Side-chain swaps in an antibody Fv against a PIN family toxin

The target is a putative toxin-antitoxin system toxin component, PIN family, from the Terrabacteria group.

Target sequence: MRVVPDTNVLVSAIVFRGPPGQLVELAAEGYLVLVLSPPPIDELREVLRRKFGFSDAAAYHAETLLRRISVVVEPQREVAIIREDPEDNRVLEAALAGDADIIVSGDRHLLGLGKFGAVPVMSPRELLDKIVPDT

Starting heavy (HC) and light (LC) chains, each numbered sequentially: VH: EVQLVESGGGLVQPGGSLRLSCAASGFTFSFFDMHWVRQAPGKGLEWVGLIWLFRGETIYDPKFQDRATISADNSKNTAYLQMNSLRAEDTAVYYCARSGRGSIKYWGQGTLVTVSS VL: DIQMTQSPSSLSASVGDRVTITCRASRDIYYLLNWYQQKPGKAPKVLIYYADRLLEGVPSRFSGSGSGTDYTLTISSLQPEDFATYYCLQLYGHTFTFGQGTKVEIK

Backbone model:
């Protein structure tokens, strides 16, 4: 199962754990495949340092671990479906490039889309409820 | 292995209804979209609608909106198509299908509905 | 509502011919287009998704291209098993729309 997270899911996984953290653990254990593109990874490192006080070394380690458990894609096709928040189109572009099965986001514009073609958009909690129904 | 089996086809009078079932196996049923597609004899494919099983949400092509109902029973891994007010033009093979790989990938073998007096 | 115009409606070709089938959408569909093959009495089989990506097991003589509103299926060297009807499907819209189909017949 190939899953595209947005930047905020990645930040939440590292900083707060919760459902996003559990999804990253499942990816590390091989139960799903994270699909990433470079801009969210670069943004993640900046947010960890600037907002959450991570050292350069700690932010680098977080990035390195995510890259190790993920497939990194280079989107070459542009999508301009979401007008309200154009940055959300980068998530759709990564999903297209990476043959995503699911997009995982807490962003209301992405969730409000419901689907990108045949690819559903879900919250981290919604996806966990399908994979691990009892915890 | 993904398997989809349609049933409920047969001969129907004009003005009657069809009630088709799609029994699914080999995947987590509630996770995917289930589609209904039909094809009149010698004619092209026609998308009827879908159910997003996770949320129970349905979408229909406008030409069927008034008289088609797609539903599912998650406990039975079964999707349904009901159409009312049938006409001769509704004679077709009806397929159920599941989403996959950016497409409608997995198809049943279809069930024939014939509308004639 | 997105209209799909597929052409030609039919064509006759010989084994070894290069075959081109086109679909035009009424608006940009952002690569959300499939190509299907259907043989008589059988369910459709998806060949191509995201406009140009082949499903596993689909022969490399099939290719897709296009962007925006215009999309093309090409069979580089037609084989006997390729005589079938081909359909495009757009998946961008709220509802999905098949093209009308192209019947590829033996000359």
């Amino acid at each position: 199962m190939r899953v595209v997270p947005d930047t905020n899911v990645l930040v939440s996984a590292i900083v707060f754990r919760g459902p996003p953290g559990q999804l990253v653990e499942l990816a590390a254990e091989g139960y799903l495949v994270l699909v990433l593109s470079p801009p969210p990874i670069d943004e993640l490192r900046e947010v960890l340092r600037r907002k959450f006080g991570f050292s350069d070394a700690a932010a680098y380690h977080a990035e390195t671990l995510l890259r190790r458990i993920s497939v990194v894609v280079e989107p070459q096709r542009e999508v301009a479906i979401i007008r309200e928040d154009p940055e959300d189109n980068r998530v759709l572009e990564a999903a297209l490039a990476g043959d995503a099965d699911i997009i995982v986001s807490g962003d209301r514009h992405l969730l409000g889309l419901g689907k990108f073609g045949a690819v559903p958009v879900m919250s981290p909690r919604e996806l966990l409820d399908k994979i691990v129904p009892d915890t | 292995e993904v398997q989809l089996v349609e049933s409920g086809g047969g001969l129907v009078q004009p003005g009657g209804s069809l009630r088709l079932s799609c029994a699914a196996s080999g995947f987590t049923f509630s996770f995917f979209d289930m589609h209904w597609v039909r094809q009149a004899p010698g004619k092209g494919l026609e998308w009827v609608g879908l159910i997003w099983l996770f949320r129970g949400e349905t979408i229909y092509d406008p030409k069927f909106q008034d008289r088609a109902t797609i539903s599912a029973d998650n406990s039975k891994n079964t999707a349904y198509l009901q159409m009312n007010s049938l006409r001769a033009e509704d004679t077709a093979v009806y397929y159920c299908a599941r989403s996959g790989r950016g497409s409608i990938k997995y198809w049943g073998q279809g069930t024939l509905v014939t509308v004639s007096s | 509502d997105i209209q799909m115009t597929q052409s030609p409606s039919s064509l006759s070709a010989s084994v070894g011919d290069r075959v081109t089938i086109t679909c035009r959408a009424s608006r940009d569909i952002y690569y959300l287009l499939n190509w299907y093959q259907q043989k008589p009495g059988k369910a459709p089989k998806v060949l191509i998704y995201y406009a140009d990506r082949l499903l596993e097991g689909v022969p490399s003589r099939f290719s897709g291209s296009g962007s925006g509103t215009d999309y093309t299926l090409t069979i580089s060297s037609l084989q006997p098993e390729d005589f079938a009807t081909y359909y495009c499907l757009q998946l961008y819209g709220h509802t999905f729309t098949f093209g009308q189909g192209t019947k590829v017949e033996i000359k």

All structures here are computed, so every effect on binding is a prediction, not a measurement.

Round 1. Problem: What does LC p.Asp52Ser, in CDR-L2, do to the starting design? Solution: Predicted affinity decreases sharply. The aspartate forms a salt bridge with target Arg77, and with serine the complex cannot be modelled confidently. A short, neutral side chain probably cannot replace that charge pairing. The start remains the working design.

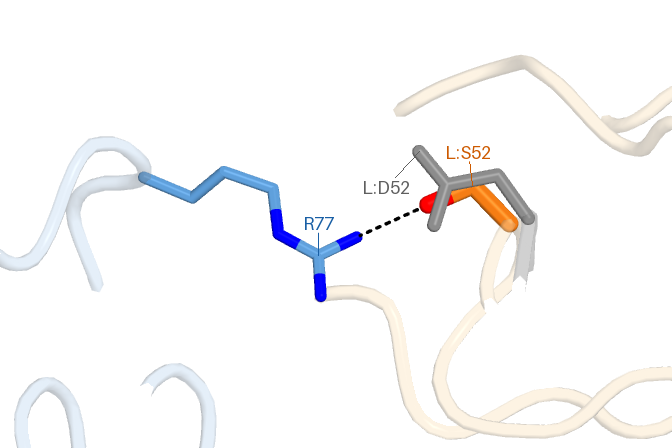
LC p.Asp52Ser beside target Arg77, with the old side chain gray, the new one orange and target residues blue. Here and below, any dashes link polar atoms that lie close in one sampled model; a bond that most other predictions lack is treated as absent in the text.

Round 2. Problem: How does the framework swap LC p.Tyr49Trp fare? Solution: The predicted effect is strongly negative, so tyrosine stays. It hydrogen-bonds to and rests against target Asp99, whereas the tryptophan variant has no reliable placement. The bulkier indole, lacking a hydroxyl, may fit this acidic loop residue poorly.

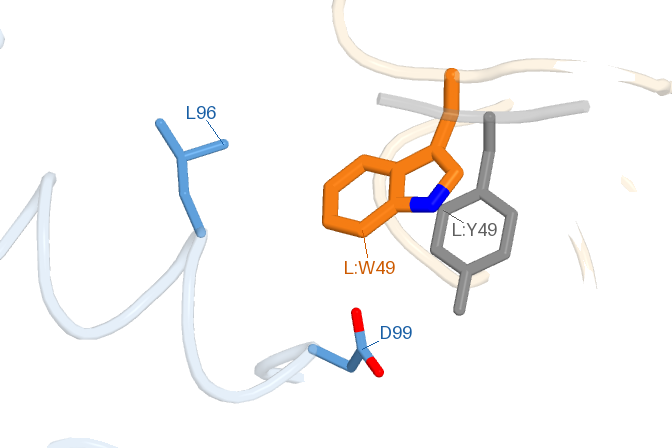
LC p.Tyr49Trp with target Leu96 and Asp99.

Round 3. Problem: What follows from HC p.Ser30Glu in CDR-H1? Solution: Predicted affinity decreases greatly, and the swap is dropped. Serine only grazes Lys130 on a target helix. Glutamate might seem a natural partner for that lysine, but no dependable binding geometry emerges, and the contacts leave the loss unexplained.

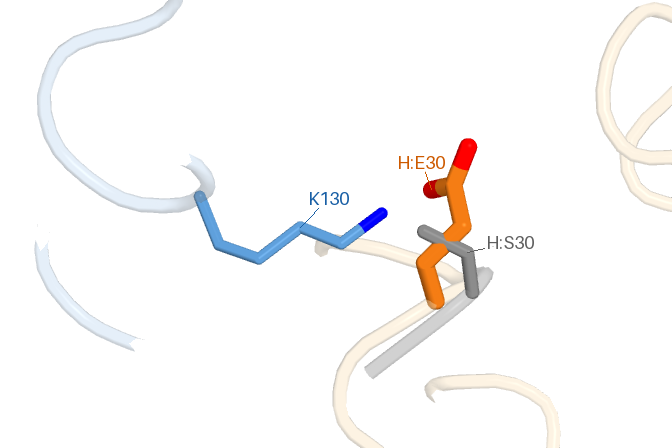
HC p.Ser30Glu near target Lys130.

Round 4. Problem: Does LC p.Phe96Met, in CDR-L3, alter the prediction? Solution: The predicted effect is about neutral, and phenylalanine stays. Both side chains merely brush target Gly117, so exchanging one hydrophobic group for another seems to change little.

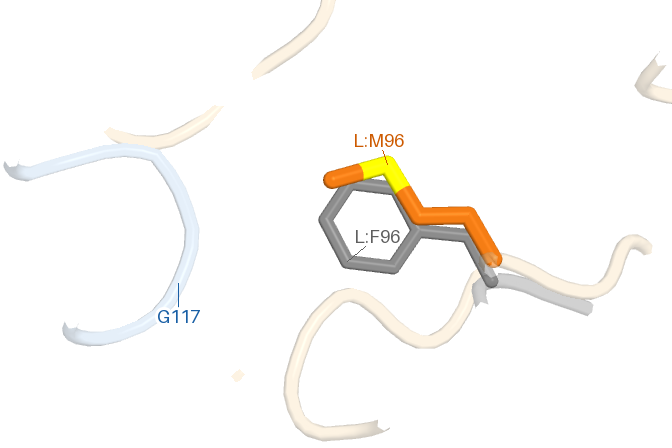
LC p.Phe96Met near target Gly117.

Round 5. Problem: What happens with LC p.Tyr49His in the framework? Solution: Predicted affinity decreases steeply, so tyrosine is retained. Its hydrogen bond and packing with target Asp99 give way to an uncertain complex. With both a smaller and a larger ring disfavored, tyrosine's particular reach and hydroxyl appear important.

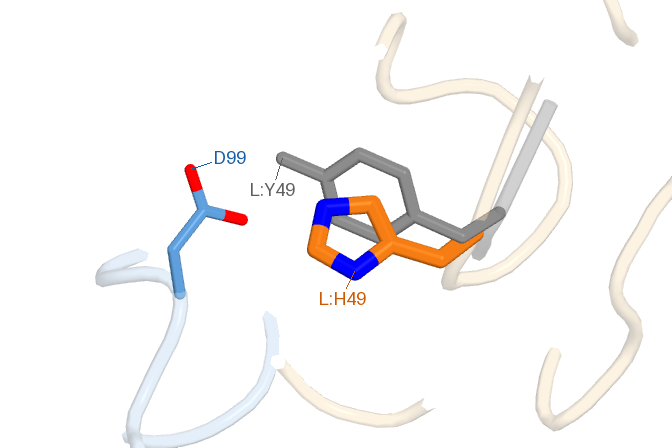
LC p.Tyr49His beside target Asp99.

Round 6. Problem: How does the design respond to HC p.Asp33Thr in CDR-H1? Solution: Predicted affinity increases, and the swap enters the working design. Aspartate's salt bridge to target Lys115 disappears, and threonine makes no consistent contact. However, LC Gly93 gains a backbone hydrogen bond to that lysine, while HC Phe54 trades packing on target Glu126 for Pro120. The benefit may therefore come from neighbors settling differently.

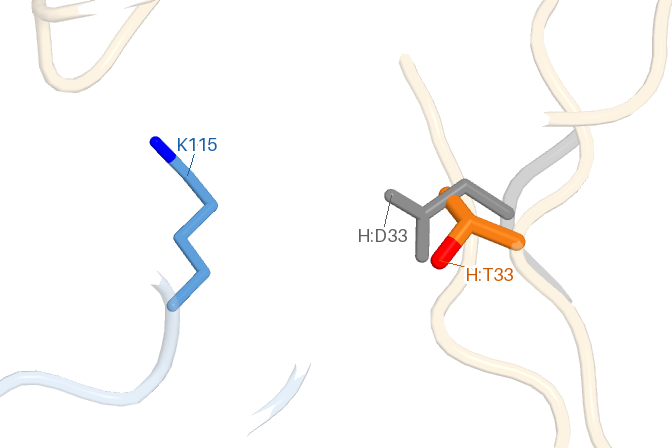
HC p.Asp33Thr with target Lys115.

Round 7. Problem: What is the effect of HC p.Arg55Ile in CDR-H2? Solution: The predicted effect is negative, and arginine is kept. It forms a salt bridge with target Glu126 and a hydrogen bond to the backbone of target Val121. Nonpolar isoleucine offers neither, which likely explains the decline, and only skims target Lys130. LC Tyr30 also loses its packing against target Val79.

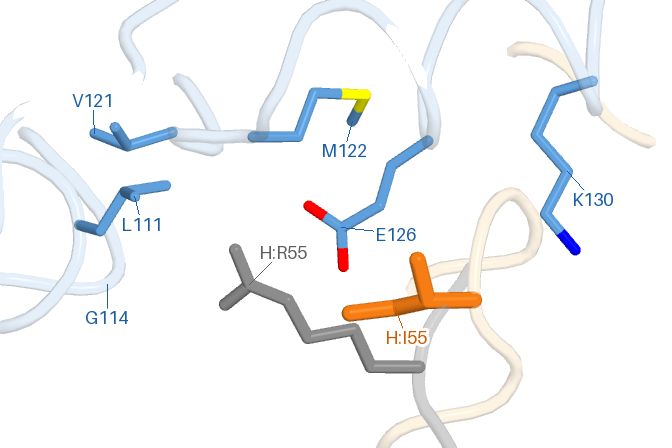
HC p.Arg55Ile among target residues including Val121, Glu126 and Lys130.

Round 8. Problem: Where does LC p.Tyr30Arg, in CDR-L1, lead? Solution: Predicted affinity decreases by a wide margin, so the swap is discarded. Tyrosine lies against target Val79 and Ile81, while the arginine variant cannot be placed with confidence. A flexible, charged side chain plausibly suits this hydrophobic loop patch poorly.

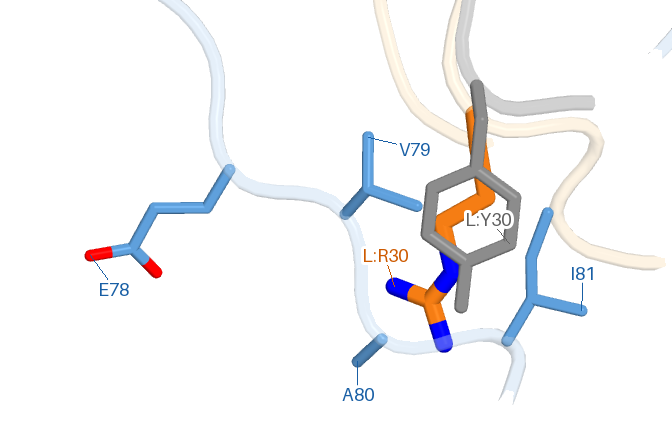
LC p.Tyr30Arg beside target Glu78, Val79, Ala80 and Ile81.

Round 9. Problem: What does LC p.Phe96Glu do in CDR-L3? Solution: The predicted effect is positive, and glutamate is carried forward. In the working design, phenylalanine by now packs against target Lys115; glutamate forms a salt bridge with it instead. Since methionine makes little difference, albeit in the starting design, the complementary charge is the likely advantage.

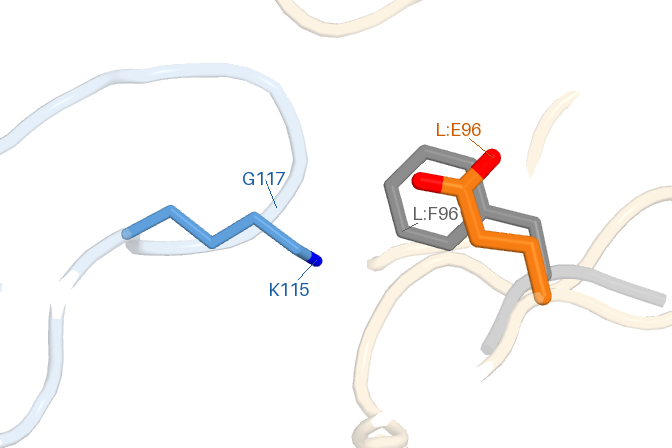
LC p.Phe96Glu with target Lys115 and Gly117.

Round 10. Problem: How does HC p.Ser99Tyr, in CDR-H3, compare with the working design? Solution: Predicted affinity increases, and the swap is adopted. Serine scarcely reaches target Ala118, whereas tyrosine packs against it. HC Arg101 also gains a hydrogen bond to the backbone of target Asp99. Either the fuller nonpolar contact or the new bond could contribute.

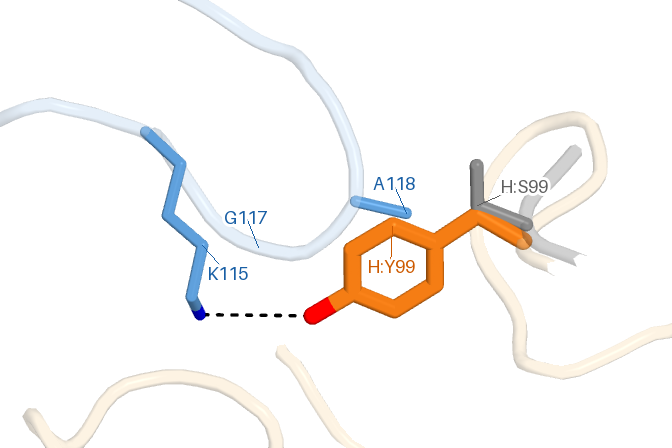
HC p.Ser99Tyr with target Lys115, Gly117 and Ala118.

Round 11. Problem: What comes of HC p.Phe31Ile/p.Tyr99Pro, in CDR-H1 and CDR-H3? Solution: Together they have a positive predicted effect, and both join the working design. Isoleucine keeps phenylalanine's contacts with target Met1, Met122 and Lys130, loses Ile102 and Leu127, and adds Ile131. Proline still packs against target Ala118, so that contact needs no aromatic ring. Elsewhere, HC Ser30 settles against target Lys130, HC Leu50 meets target Lys115, and HC Trp52 hydrogen-bonds to the backbone of target Gly114, while HC Arg101 loses its new bond. Smaller side chains may allow a closer fit, but neither swap can be credited alone.

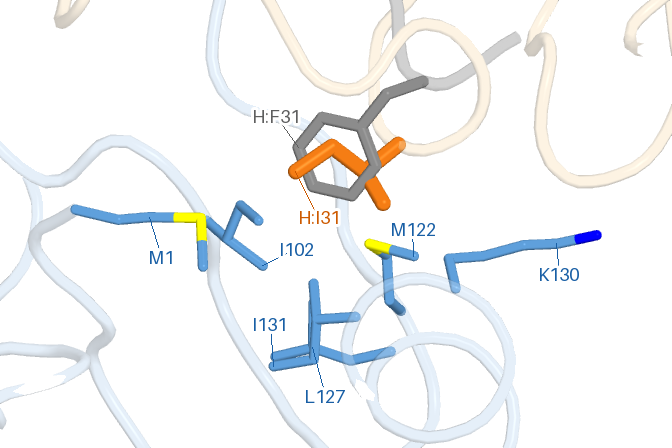
HC p.Phe31Ile amid target Met1, Ile102, Met122, Leu127, Lys130 and Ile131.

Round 12. Problem: How does HC p.Trp52Phe, in CDR-H2, turn out? Solution: Predicted affinity is essentially unchanged, and tryptophan remains. Phenylalanine preserves the packing on target Gly114 and Lys115 but lacks the hydrogen bond to the Gly114 backbone, and HC Phe54 loses a contact with target Glu126. Aromatic packing seems to matter more here than that bond.

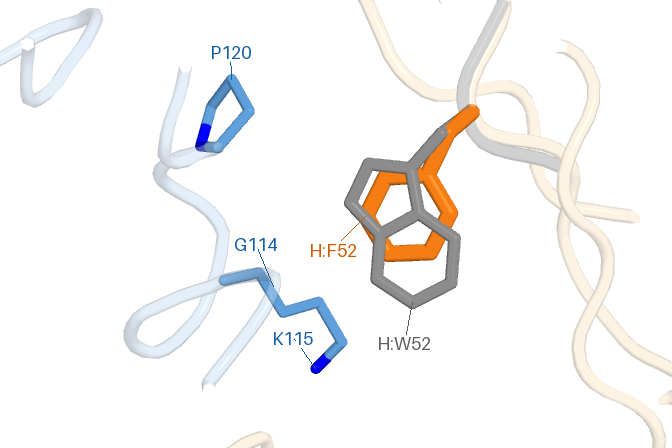
HC p.Trp52Phe with target Gly114, Lys115 and Pro120.

Round 13. Problem: What results from LC p.Tyr50Phe in CDR-L2? Solution: The predicted effect is large and negative, so tyrosine stays. Both residues make a backbone hydrogen bond to target Arg77 and lie against target Leu96. The hydroxyl appears to matter, but these unchanged contacts do not reveal why.

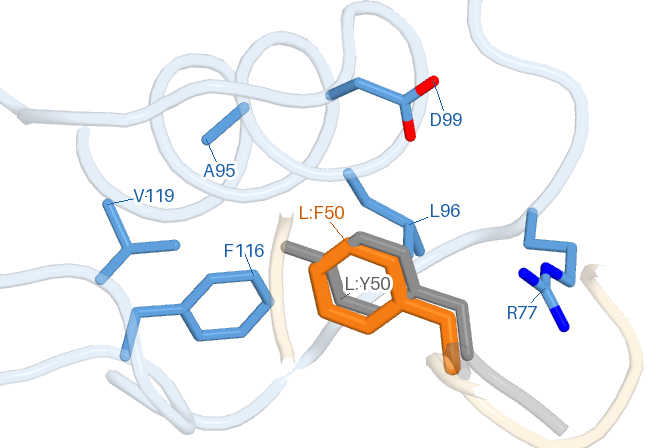
LC p.Tyr50Phe among target residues including Arg77, Leu96 and Asp99.

Round 14. Problem: What does LC p.Tyr30Phe do in CDR-L1? Solution: Predicted affinity holds roughly steady, and the working design keeps tyrosine. Either ring covers target Val79, Ala80 and Ile81, and with phenylalanine LC Gly93 picks up a backbone hydrogen bond to target Lys115. Taken with the arginine result, this suggests that the ring matters and the hydroxyl is dispensable.

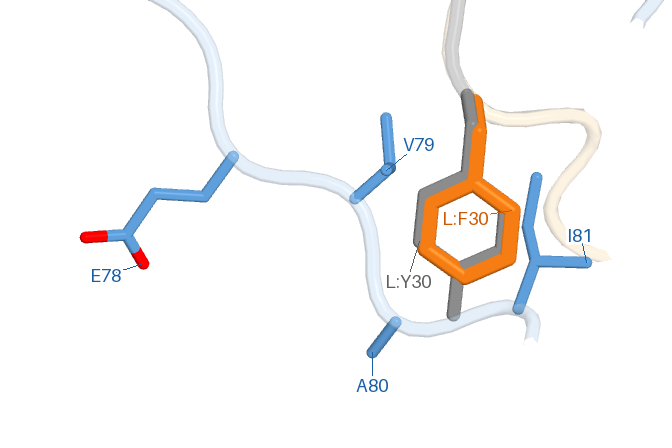
LC p.Tyr30Phe beside target Glu78, Val79, Ala80 and Ile81.

The best design is that of round 11, carrying HC p.Phe31Ile/p.Asp33Thr/p.Ser99Pro and LC p.Phe96Glu. Its predicted affinity is far above that of the start, and its interface is modelled with confidence.

Final sequence: VH: EVQLVESGGGLVQPGGSLRLSCAASGFTFSIFTMHWVRQAPGKGLEWVGLIWLFRGETIYDPKFQDRATISADNSKNTAYLQMNSLRAEDTAVYYCARPGRGSIKYWGQGTLVTVSS VL: DIQMTQSPSSLSASVGDRVTITCRASRDIYYLLNWYQQKPGKAPKVLIYYADRLLEGVPSRFSGSGSGTDYTLTISSLQPEDFATYYCLQLYGHTETFGQGTKVEIK

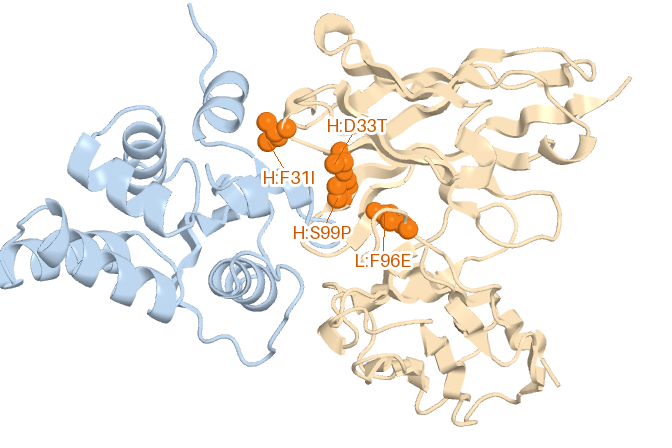
The whole final complex, with the target pale blue, the binder pale orange and side chains that differ from the start as orange spheres.

Against this target, the predictions favor complementary charges: LC Asp52 for target Arg77, LC Glu96 for target Lys115, and HC Arg55 for target Glu126. They favor tyrosine at LC 49 and 50, against target Asp99 and Leu96, and an aromatic ring at LC 30 and HC 52, where phenylalanine also serves. Compact nonpolar residues at HC 31 and 99 do well as a pair, and threonine is preferred at HC 33 despite costing a salt bridge. The predictions argue against neutralizing LC Asp52 or HC Arg55, exchanging LC Tyr49 or Tyr50 for other rings, and placing arginine at LC 30 or glutamate at HC 30.